Interviewer: The target is an HNH nuclease domain-containing protein from a Gammaproteobacteria bacterium, and the binder is a 91-residue minibinder.

Target sequence: MMTPRQQRLHAMTQQTHDSNCWIWQGQVSNSGYGRVMETQPDRSTKMVSAQTASYHAFVGAVPDGHLVRQRCGQRLCINPDHLELLAV

Starting binder: QSFIDRLLDALLERARNDPRSREYAELYEEVAKLRGATSDKEQLRALKRMVTAAARRGVSLQRVRDILAEVPHPNFVNDDAVELIWSAAQQ

Computed backbone of the complex, before any changes:
Amino acid sequence: MMTPRQQRLHAMTQQTHDSNCWIWQGQVSNSGYGRVMETQPDRSTKMVSAQTASYHAFVGAVPDGHLVRQRCGQRLCINPDHLELLAV
Amino acid sequence: QSFIDRLLDALLERARNDPRSREYAELYEEVAKLRGATSDKEQLRALKRMVTAAARRGVSLQRVRDILAEVPHPNFVNDDAVELIWSAAQQ
Repeated sequence: MMTPRQQRLHAMTQQTHDSNCWIWQGQVSNSGYGRVMETQPDRSTKMVSAQTASYHAFVGAVPDGHLVRQRCGQRLCINPDHLELLAV
Repeated sequence: QSFIDRLLDALLERARNDPRSREYAELYEEVAKLRGATSDKEQLRALKRMVTAAARRGVSLQRVRDILAEVPHPNFVNDDAVELIWSAAQQ
């Protein structure tokens, strides 16, 4: 079963029938990527990349010097099965 | 037309039309070193050159993000990539 964070992120999406993408429905950055407000360990809040939040919630930590990108090509997809790490 | 070509066009337009024309011309020159390249690795290098030059020449992070928003780009050229490169350039 999903954790509360996983449930909240999934609930903010609409799943496409044909590609199984999880299309982000929340705030969208000027570049067309999903953004989500999250509480940090120090109780502050920060606007972070929705695909990065999904990767962290469903897959694991993002190593320093890496980013999360969509292998499916859909900028708003946060389905963890469609996300991959890229060294920068 | 490649990402690098479109980025060069956007930088040239700003070099001609923006009060920061000298700074944008310098960014243009850094990206132009990779003119014609089409691989993902070379496109990421071009992004690194532009963002690093912007940080060092006083072009704001927001202006860099605005330029990239005007340009169709690969999905590895995203908000996180720009922020990672910018942070590294500030050290």

What is the site like?

Designer: One part of the target site is largely polar, with S29, N30, S31 and Y33 in a loop, S49 on a strand, and Q51 and T52 in a helix. Another offers the hydrophobic L67, L86 and V88, while R69 and R75 add positive charge. The binder meets it mainly through helix 3, helix 5 and the loop before helix 5. All structures and binding changes here are computed predictions, not experimental observations.

Interviewer: Imagine a variant that differs from the starting binder only by A69I. How would its affinity compare?

Designer: Predicted affinity is roughly unchanged. Binder A69, in helix 4, rests against target N30, and isoleucine does the same. The extra hydrophobic bulk seems to gain little beside a polar amide. The starting binder remains the template, meaning the best design so far, on which each substitution is made.

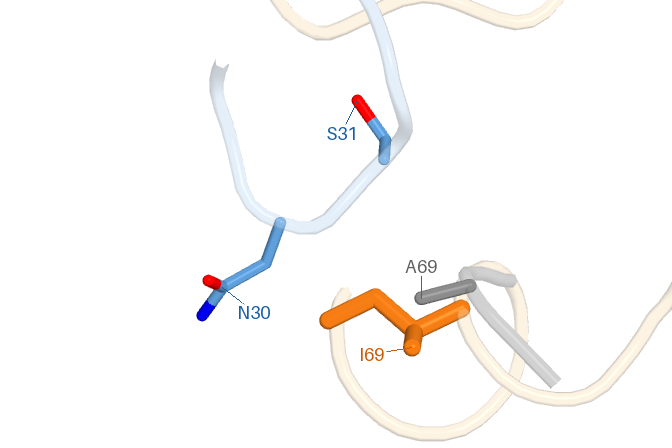
A69I near target N30 and S31, with the old side chain gray, the new one orange and target residues blue. Here and below, any dashes link polar atoms that lie close in one sampled model; a bond that most other predictions lack is treated as absent in the text.

Interviewer: Give a verdict on I85N: tighter, looser or the same?

Designer: Far looser, by prediction. I85, in binder helix 5, lies against target V88, and with asparagine the binder has no reliable placement. A polar amide is probably a poor partner for valine's methyl groups. The template keeps isoleucine.

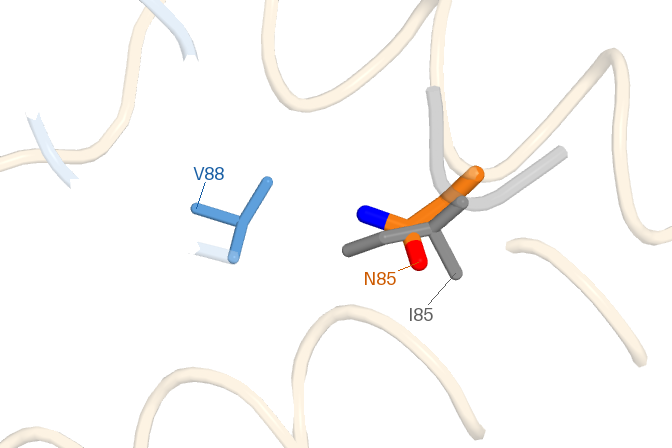
I85N with target V88.

Interviewer: What effect does H73L have on affinity?

Designer: Predicted affinity increases. In the binder's loop, H73 leans on target R75 and makes a backbone hydrogen bond to it, whereas leucine only grazes that arginine.

The benefit may come from how the neighbors resettle. Binder N75 gains a hydrogen bond to target R75, binder F76 a backbone hydrogen bond to target R69, and binder D80 a salt bridge with target R35. In exchange, N75 leaves target R69 and Q70, and F76 leaves target L86. This variant becomes the template.

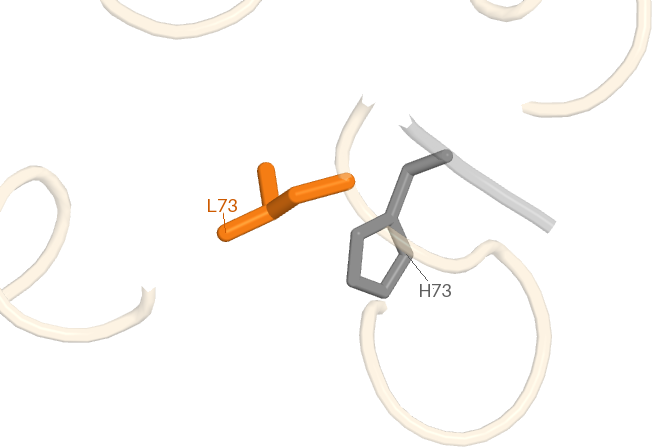
H73L, with the old binder laid onto the new pose.

Interviewer: Is D80H deleterious to binding?

Designer: Yes, severely so in the prediction. D80, in binder helix 5, pairs with target R35 and hydrogen-bonds to target S49 and T52. Histidine gives no dependable bound structure. Its bulkier ring, lacking the negative charge, presumably cannot stand in for a compact carboxylate.

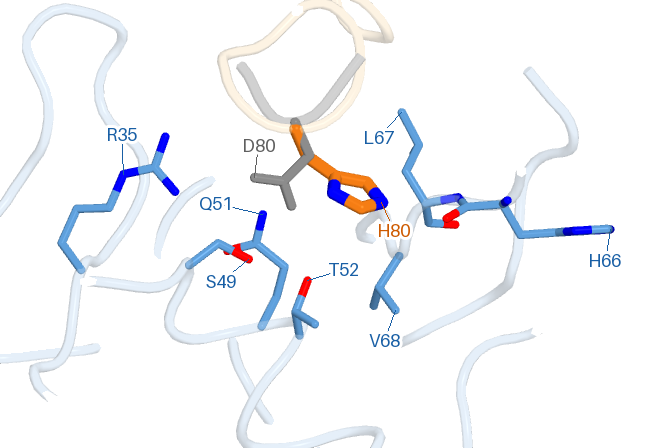
D80H laid onto the earlier design's pose, near target residues including R35, S49 and T52.

Interviewer: Suppose the only change to the template is D80E. How does that compare?

Designer: Much lower affinity is expected. Glutamate keeps the charge that aspartate presents to target R35, S49 and T52, yet no trustworthy complex emerges. Charge alone thus appears insufficient, and the extra methylene may carry the carboxylate past its partners.

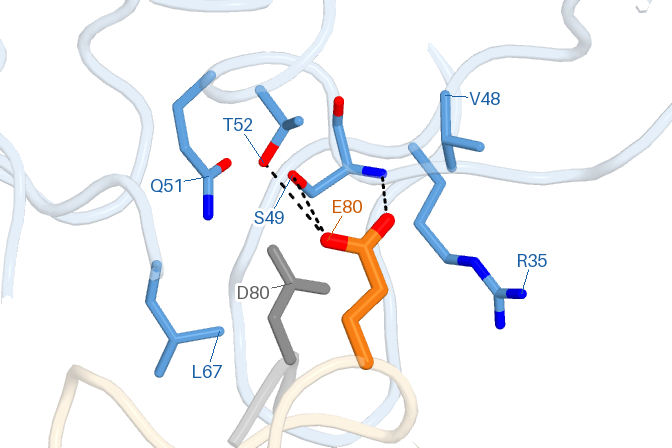
D80E near target R35, S49, Q51 and T52.

Interviewer: And D80G: tighter, looser or the same?

Designer: Predicted binding is far looser, and the binder's placement is again uncertain. Glycine has no side chain to offer target R35, S49 or T52, and may also loosen helix 5. Simply making room does not seem to help, so aspartate stays.

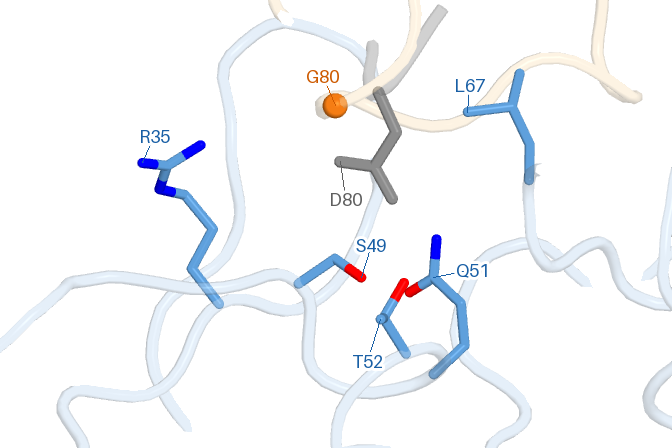
D80G near target R35, S49, Q51 and T52.

Interviewer: How do you evaluate D79E?

Designer: Computed affinity rises. D79, also in binder helix 5, hydrogen-bonds to target S29 and S31. Glutamate preserves those bonds and also lies against target Y33, while binder A81 comes into contact with target V88. The longer chain plausibly gives the tyrosine ring some nonpolar surface while still reaching the serines. D79E joins H73L in the template.

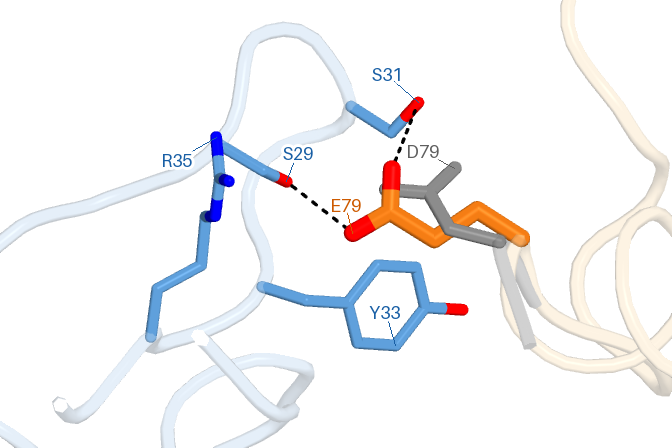
D79E with target S29, S31, Y33 and R35.

Interviewer: Does M50F harm binding?

Designer: No, it is predicted to be neutral. At this position in binder helix 3, neither methionine nor phenylalanine keeps up any contact with the target. Binder L84 picks up target H66, with no evident benefit, and the substitution is not kept.

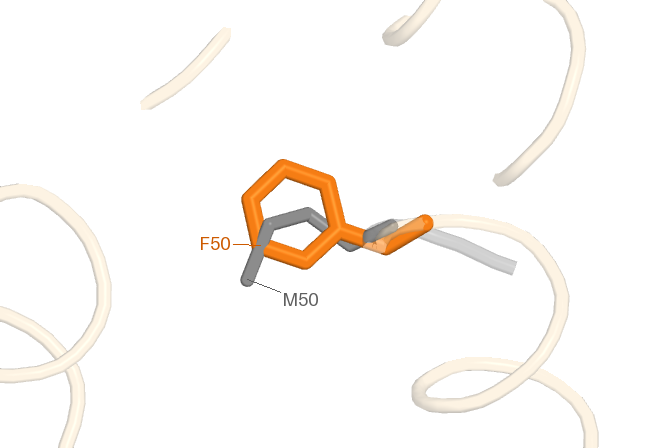
M50F, with no target residue close enough to be drawn.

Interviewer: Picture the template with just A32V. Where does its affinity stand?

Designer: The modelled affinity is comparable. This position in binder helix 2 has no lasting contact with the target as either alanine or valine, so the added methyl groups apparently have nothing there to engage. The template is unchanged.

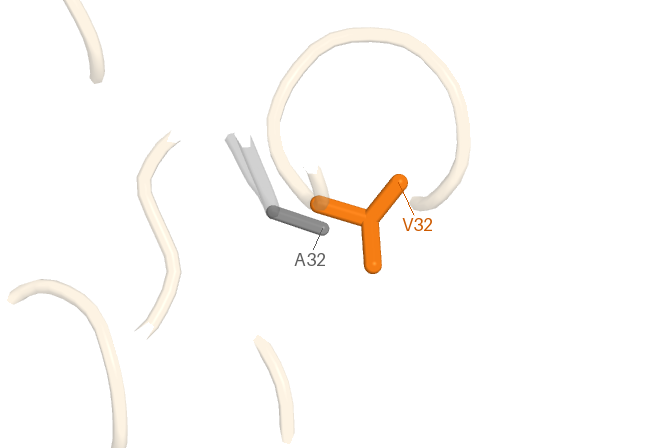
A32V, with no target residue near enough to show.

Interviewer: What is your verdict on L44F?

Designer: Much looser, as predicted binding goes. L44, in binder helix 3, only brushes target A87 and V88, yet phenylalanine leaves the complex without a convincing arrangement. Such light contacts do not explain so large a loss, though the rigid ring may be hard to accommodate. Leucine stays.

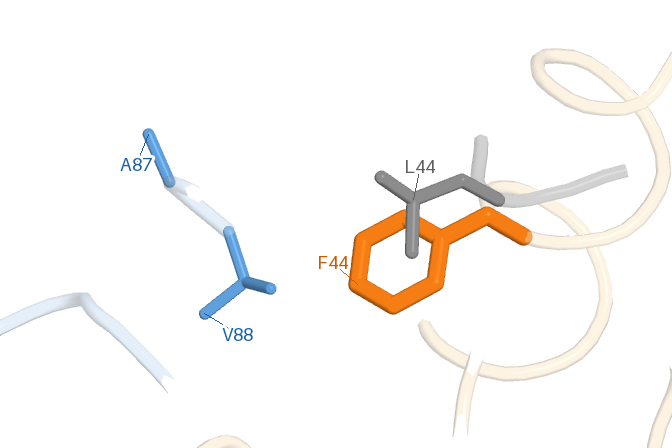
L44F with target A87 and V88.

Interviewer: What does V77S do to affinity?

Designer: Predicted affinity increases greatly. V77, in the binder's loop, only skims target Y33, L67 and L86, whereas serine settles against Y33. The binder also shifts: its D40 forms a salt bridge with target R69, its L44 meets target L86, and its K48 hydrogen-bonds to the backbone of target V88.

Binder N75 and F76 give up their hydrogen bonds to target R75 and R69, and binder N78 leaves target Y33. My inference is that a small, unbranched side chain lets the loop sit differently and brings helix 3 into fuller contact. V77S is carried forward in the template.

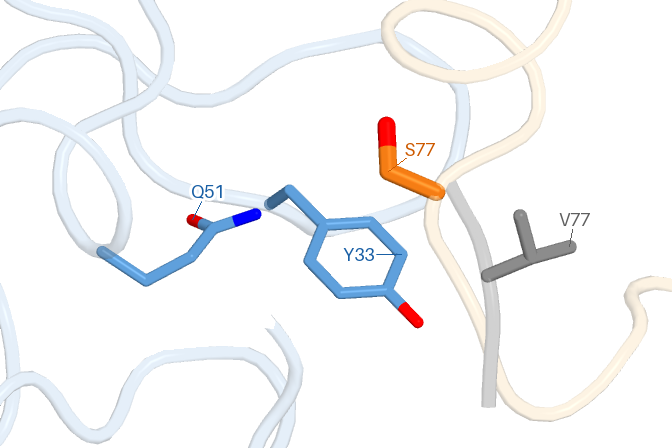
V77S with target Y33 and Q51, the old binder laid onto the new pose.

Interviewer: Is L73T detrimental?

Designer: No, it is computed to be neutral. In the current template, binder L73 sits against target S31 and R75. Threonine keeps both and adds a backbone hydrogen bond to R75, while binder P74 loses its own and binder D40 adds packing with target R69. These changes may roughly cancel. The template retains leucine.

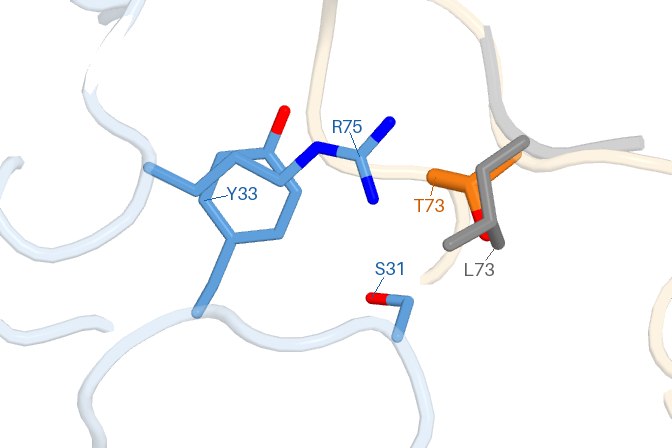
L73T with target S31, Y33 and R75.

Interviewer: How would a variant differing only by D80S compare?

Designer: Its predicted affinity is much lower. Binder D80 now hydrogen-bonds to target S49 and Q51, but serine scarcely reaches them or target L67. Binder E83 also loses its salt bridge with target K46, and binder L84 its contact with L67. A short, neutral hydroxyl seems unable to hold helix 5 as the carboxylate does.

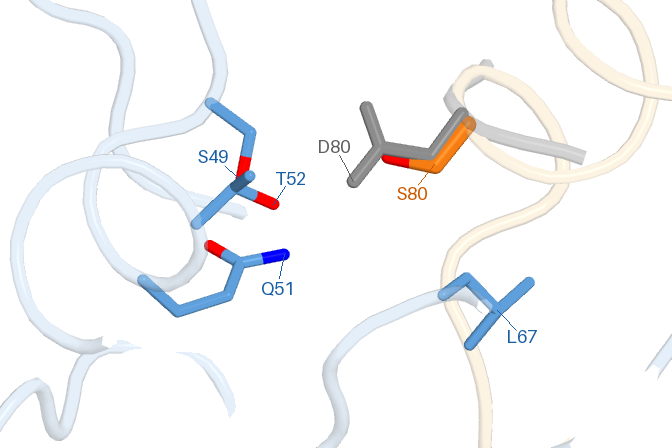
D80S with target S49, Q51, T52 and L67.

Interviewer: Tighter, looser or the same with S77M?

Designer: Looser, according to the prediction. Where serine nestles against target Y33, methionine makes only glancing contact with target Y33 and L86. Binder N75, F76 and N78 recover the contacts they had with valine here, while binder D40, L44 and L73 lose target R69, L86 and S31, respectively. This partial reversal supports the idea that the position needs a small residue, and serine stays.

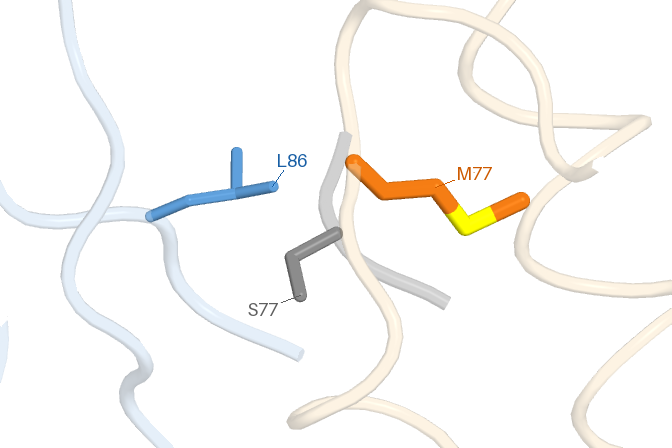
S77M with target L86, the old binder laid onto the new pose.

Interviewer: Evaluate the effect of D80N.

Designer: Expected affinity falls sharply. Asparagine is nearly aspartate's size and could in principle hydrogen-bond to target S49 and Q51, but the binder finds no credible position. Taken with the other substitutions here, this suggests that both the negative charge and aspartate's reach matter.

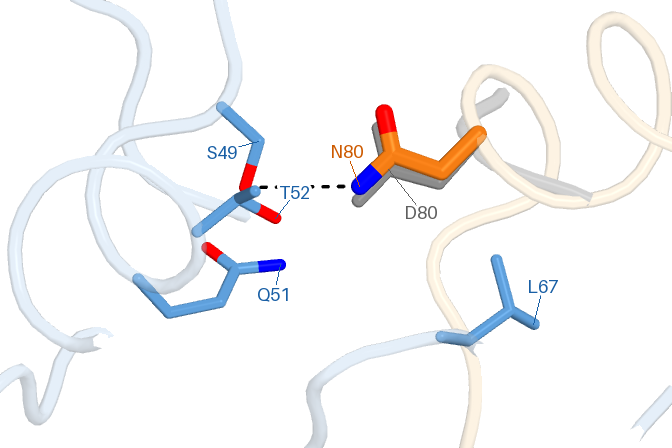
D80N with target S49, Q51, T52 and L67.

Interviewer: Is F76V deleterious?

Designer: Yes, it is predicted to weaken binding. F76, in the binder's loop, makes a backbone hydrogen bond to target Y33 and rests on target L86. Valine keeps the bond but loses the packing. Binder L73 also parts from target S31 and R75, and binder N75 loses a backbone hydrogen bond to target R69, so the ring may help position the whole loop.

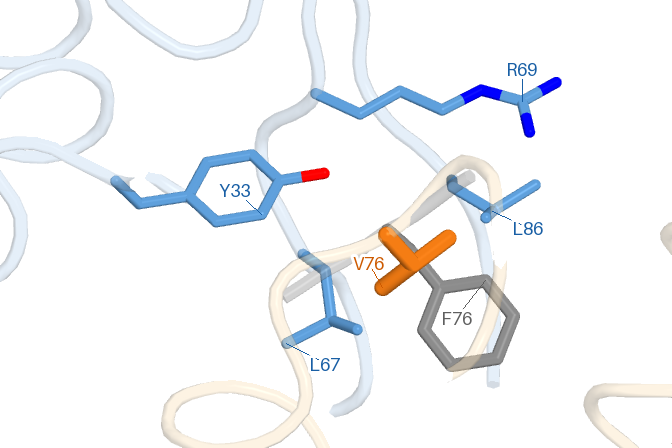
F76V with target Y33, L67, R69 and L86.

Interviewer: Imagine L44I as the sole change. How does affinity compare?

Designer: It is predicted to be about the same. Like leucine, isoleucine covers target L86 and V88, as suits an aliphatic residue of equal size. Binder K48 loses its hydrogen bond and packing with V88, which suggests those contacts are dispensable. The template keeps leucine.

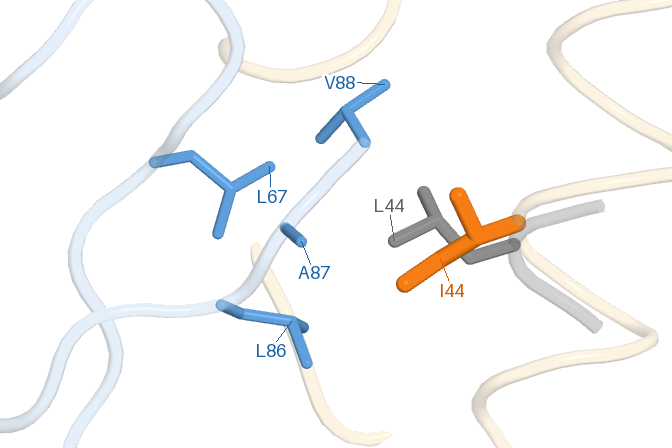
L44I with target L67, L86, A87 and V88.

Interviewer: Your verdict on F76M?

Designer: Modelled binding is looser. Methionine retains the backbone hydrogen bond to target Y33 and the contact with target L86, and adds target L67. Binder N78 also gains target S31, and binder D80 a hydrogen bond to target T52. Yet binder L73 and N75 lose the same contacts as with valine. Touching L86 appears insufficient without the ring's support for the loop, so phenylalanine stays.

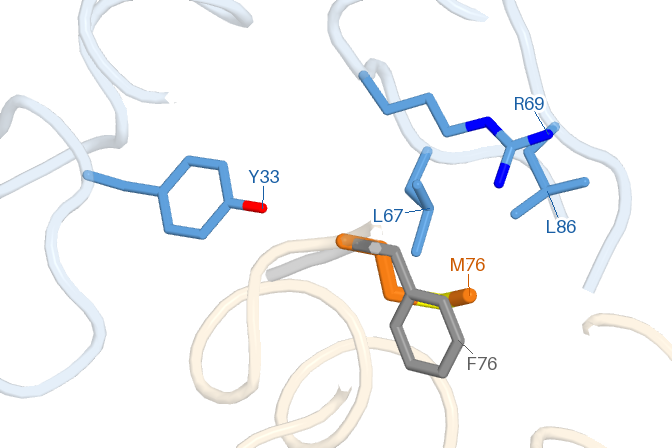
F76M with target Y33, L67, R69 and L86.

Interviewer: What effect does L44F have now that the template carries V77S?

Designer: Predicted affinity drops steeply. Leucine spans target L86 and V88, while phenylalanine keeps only V88. Binder K48 loses its hold on V88, and binder L73 leaves target S31. New contacts from binder F76 to target L67 and binder D80 to target T52 do not compensate. Since phenylalanine fares badly on both templates and isoleucine is tolerated, the ring's size or shape is the likely problem.

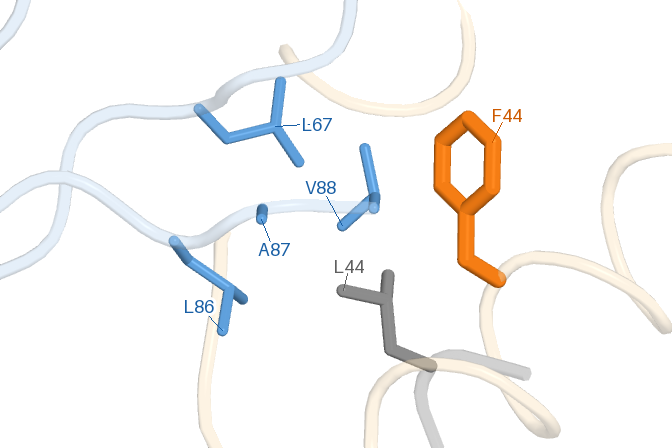
L44F with target L67, L86, A87 and V88.

Interviewer: Which design is best overall?

Designer: The one carrying H73L, V77S and D79E. It is predicted to bind far better than the starting binder, and its interface is modelled with confidence.

Final binder: QSFIDRLLDALLERARNDPRSREYAELYEEVAKLRGATSDKEQLRALKRMVTAAARRGVSLQRVRDILAEVPLPNFSNEDAVELIWSAAQQ

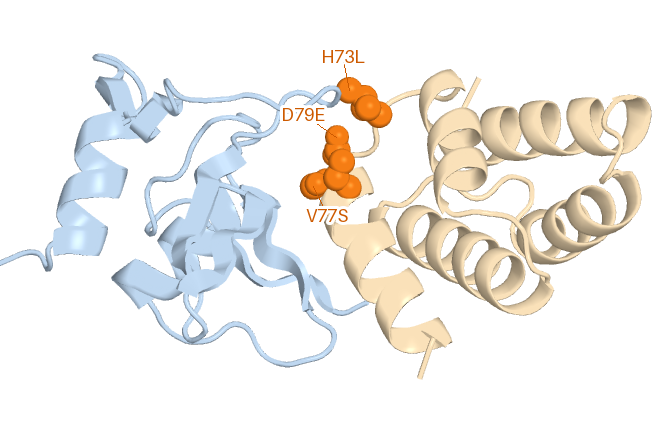
The final complex, with the target pale blue, the binder pale orange and side chains that differ from the start as orange spheres.

Interviewer: So what does this target want from a binder?

Designer: On binder helix 5, the predictions favor acids of the appropriate length: glutamate at 79 for target S29 and S31, and aspartate at 80 for target S49 and Q51. They also favor aliphatic residues facing the hydrophobic patch, with leucine or isoleucine at binder position 44 against target L86 and V88, and isoleucine at 85 against V88. Binder L84 adds packing, and binder D40 and E83 form salt bridges with target R69 and K46, though no variant tests these directly.

In the binder's loop, the predictions prefer phenylalanine at 76 on target L86 and a small serine at 77 beside target Y33, with leucine or threonine at 73. They argue against replacing binder D80, even conservatively, and against an aromatic ring at 44, a polar amide at 85, a bulkier residue at 77 or loss of the ring at 76.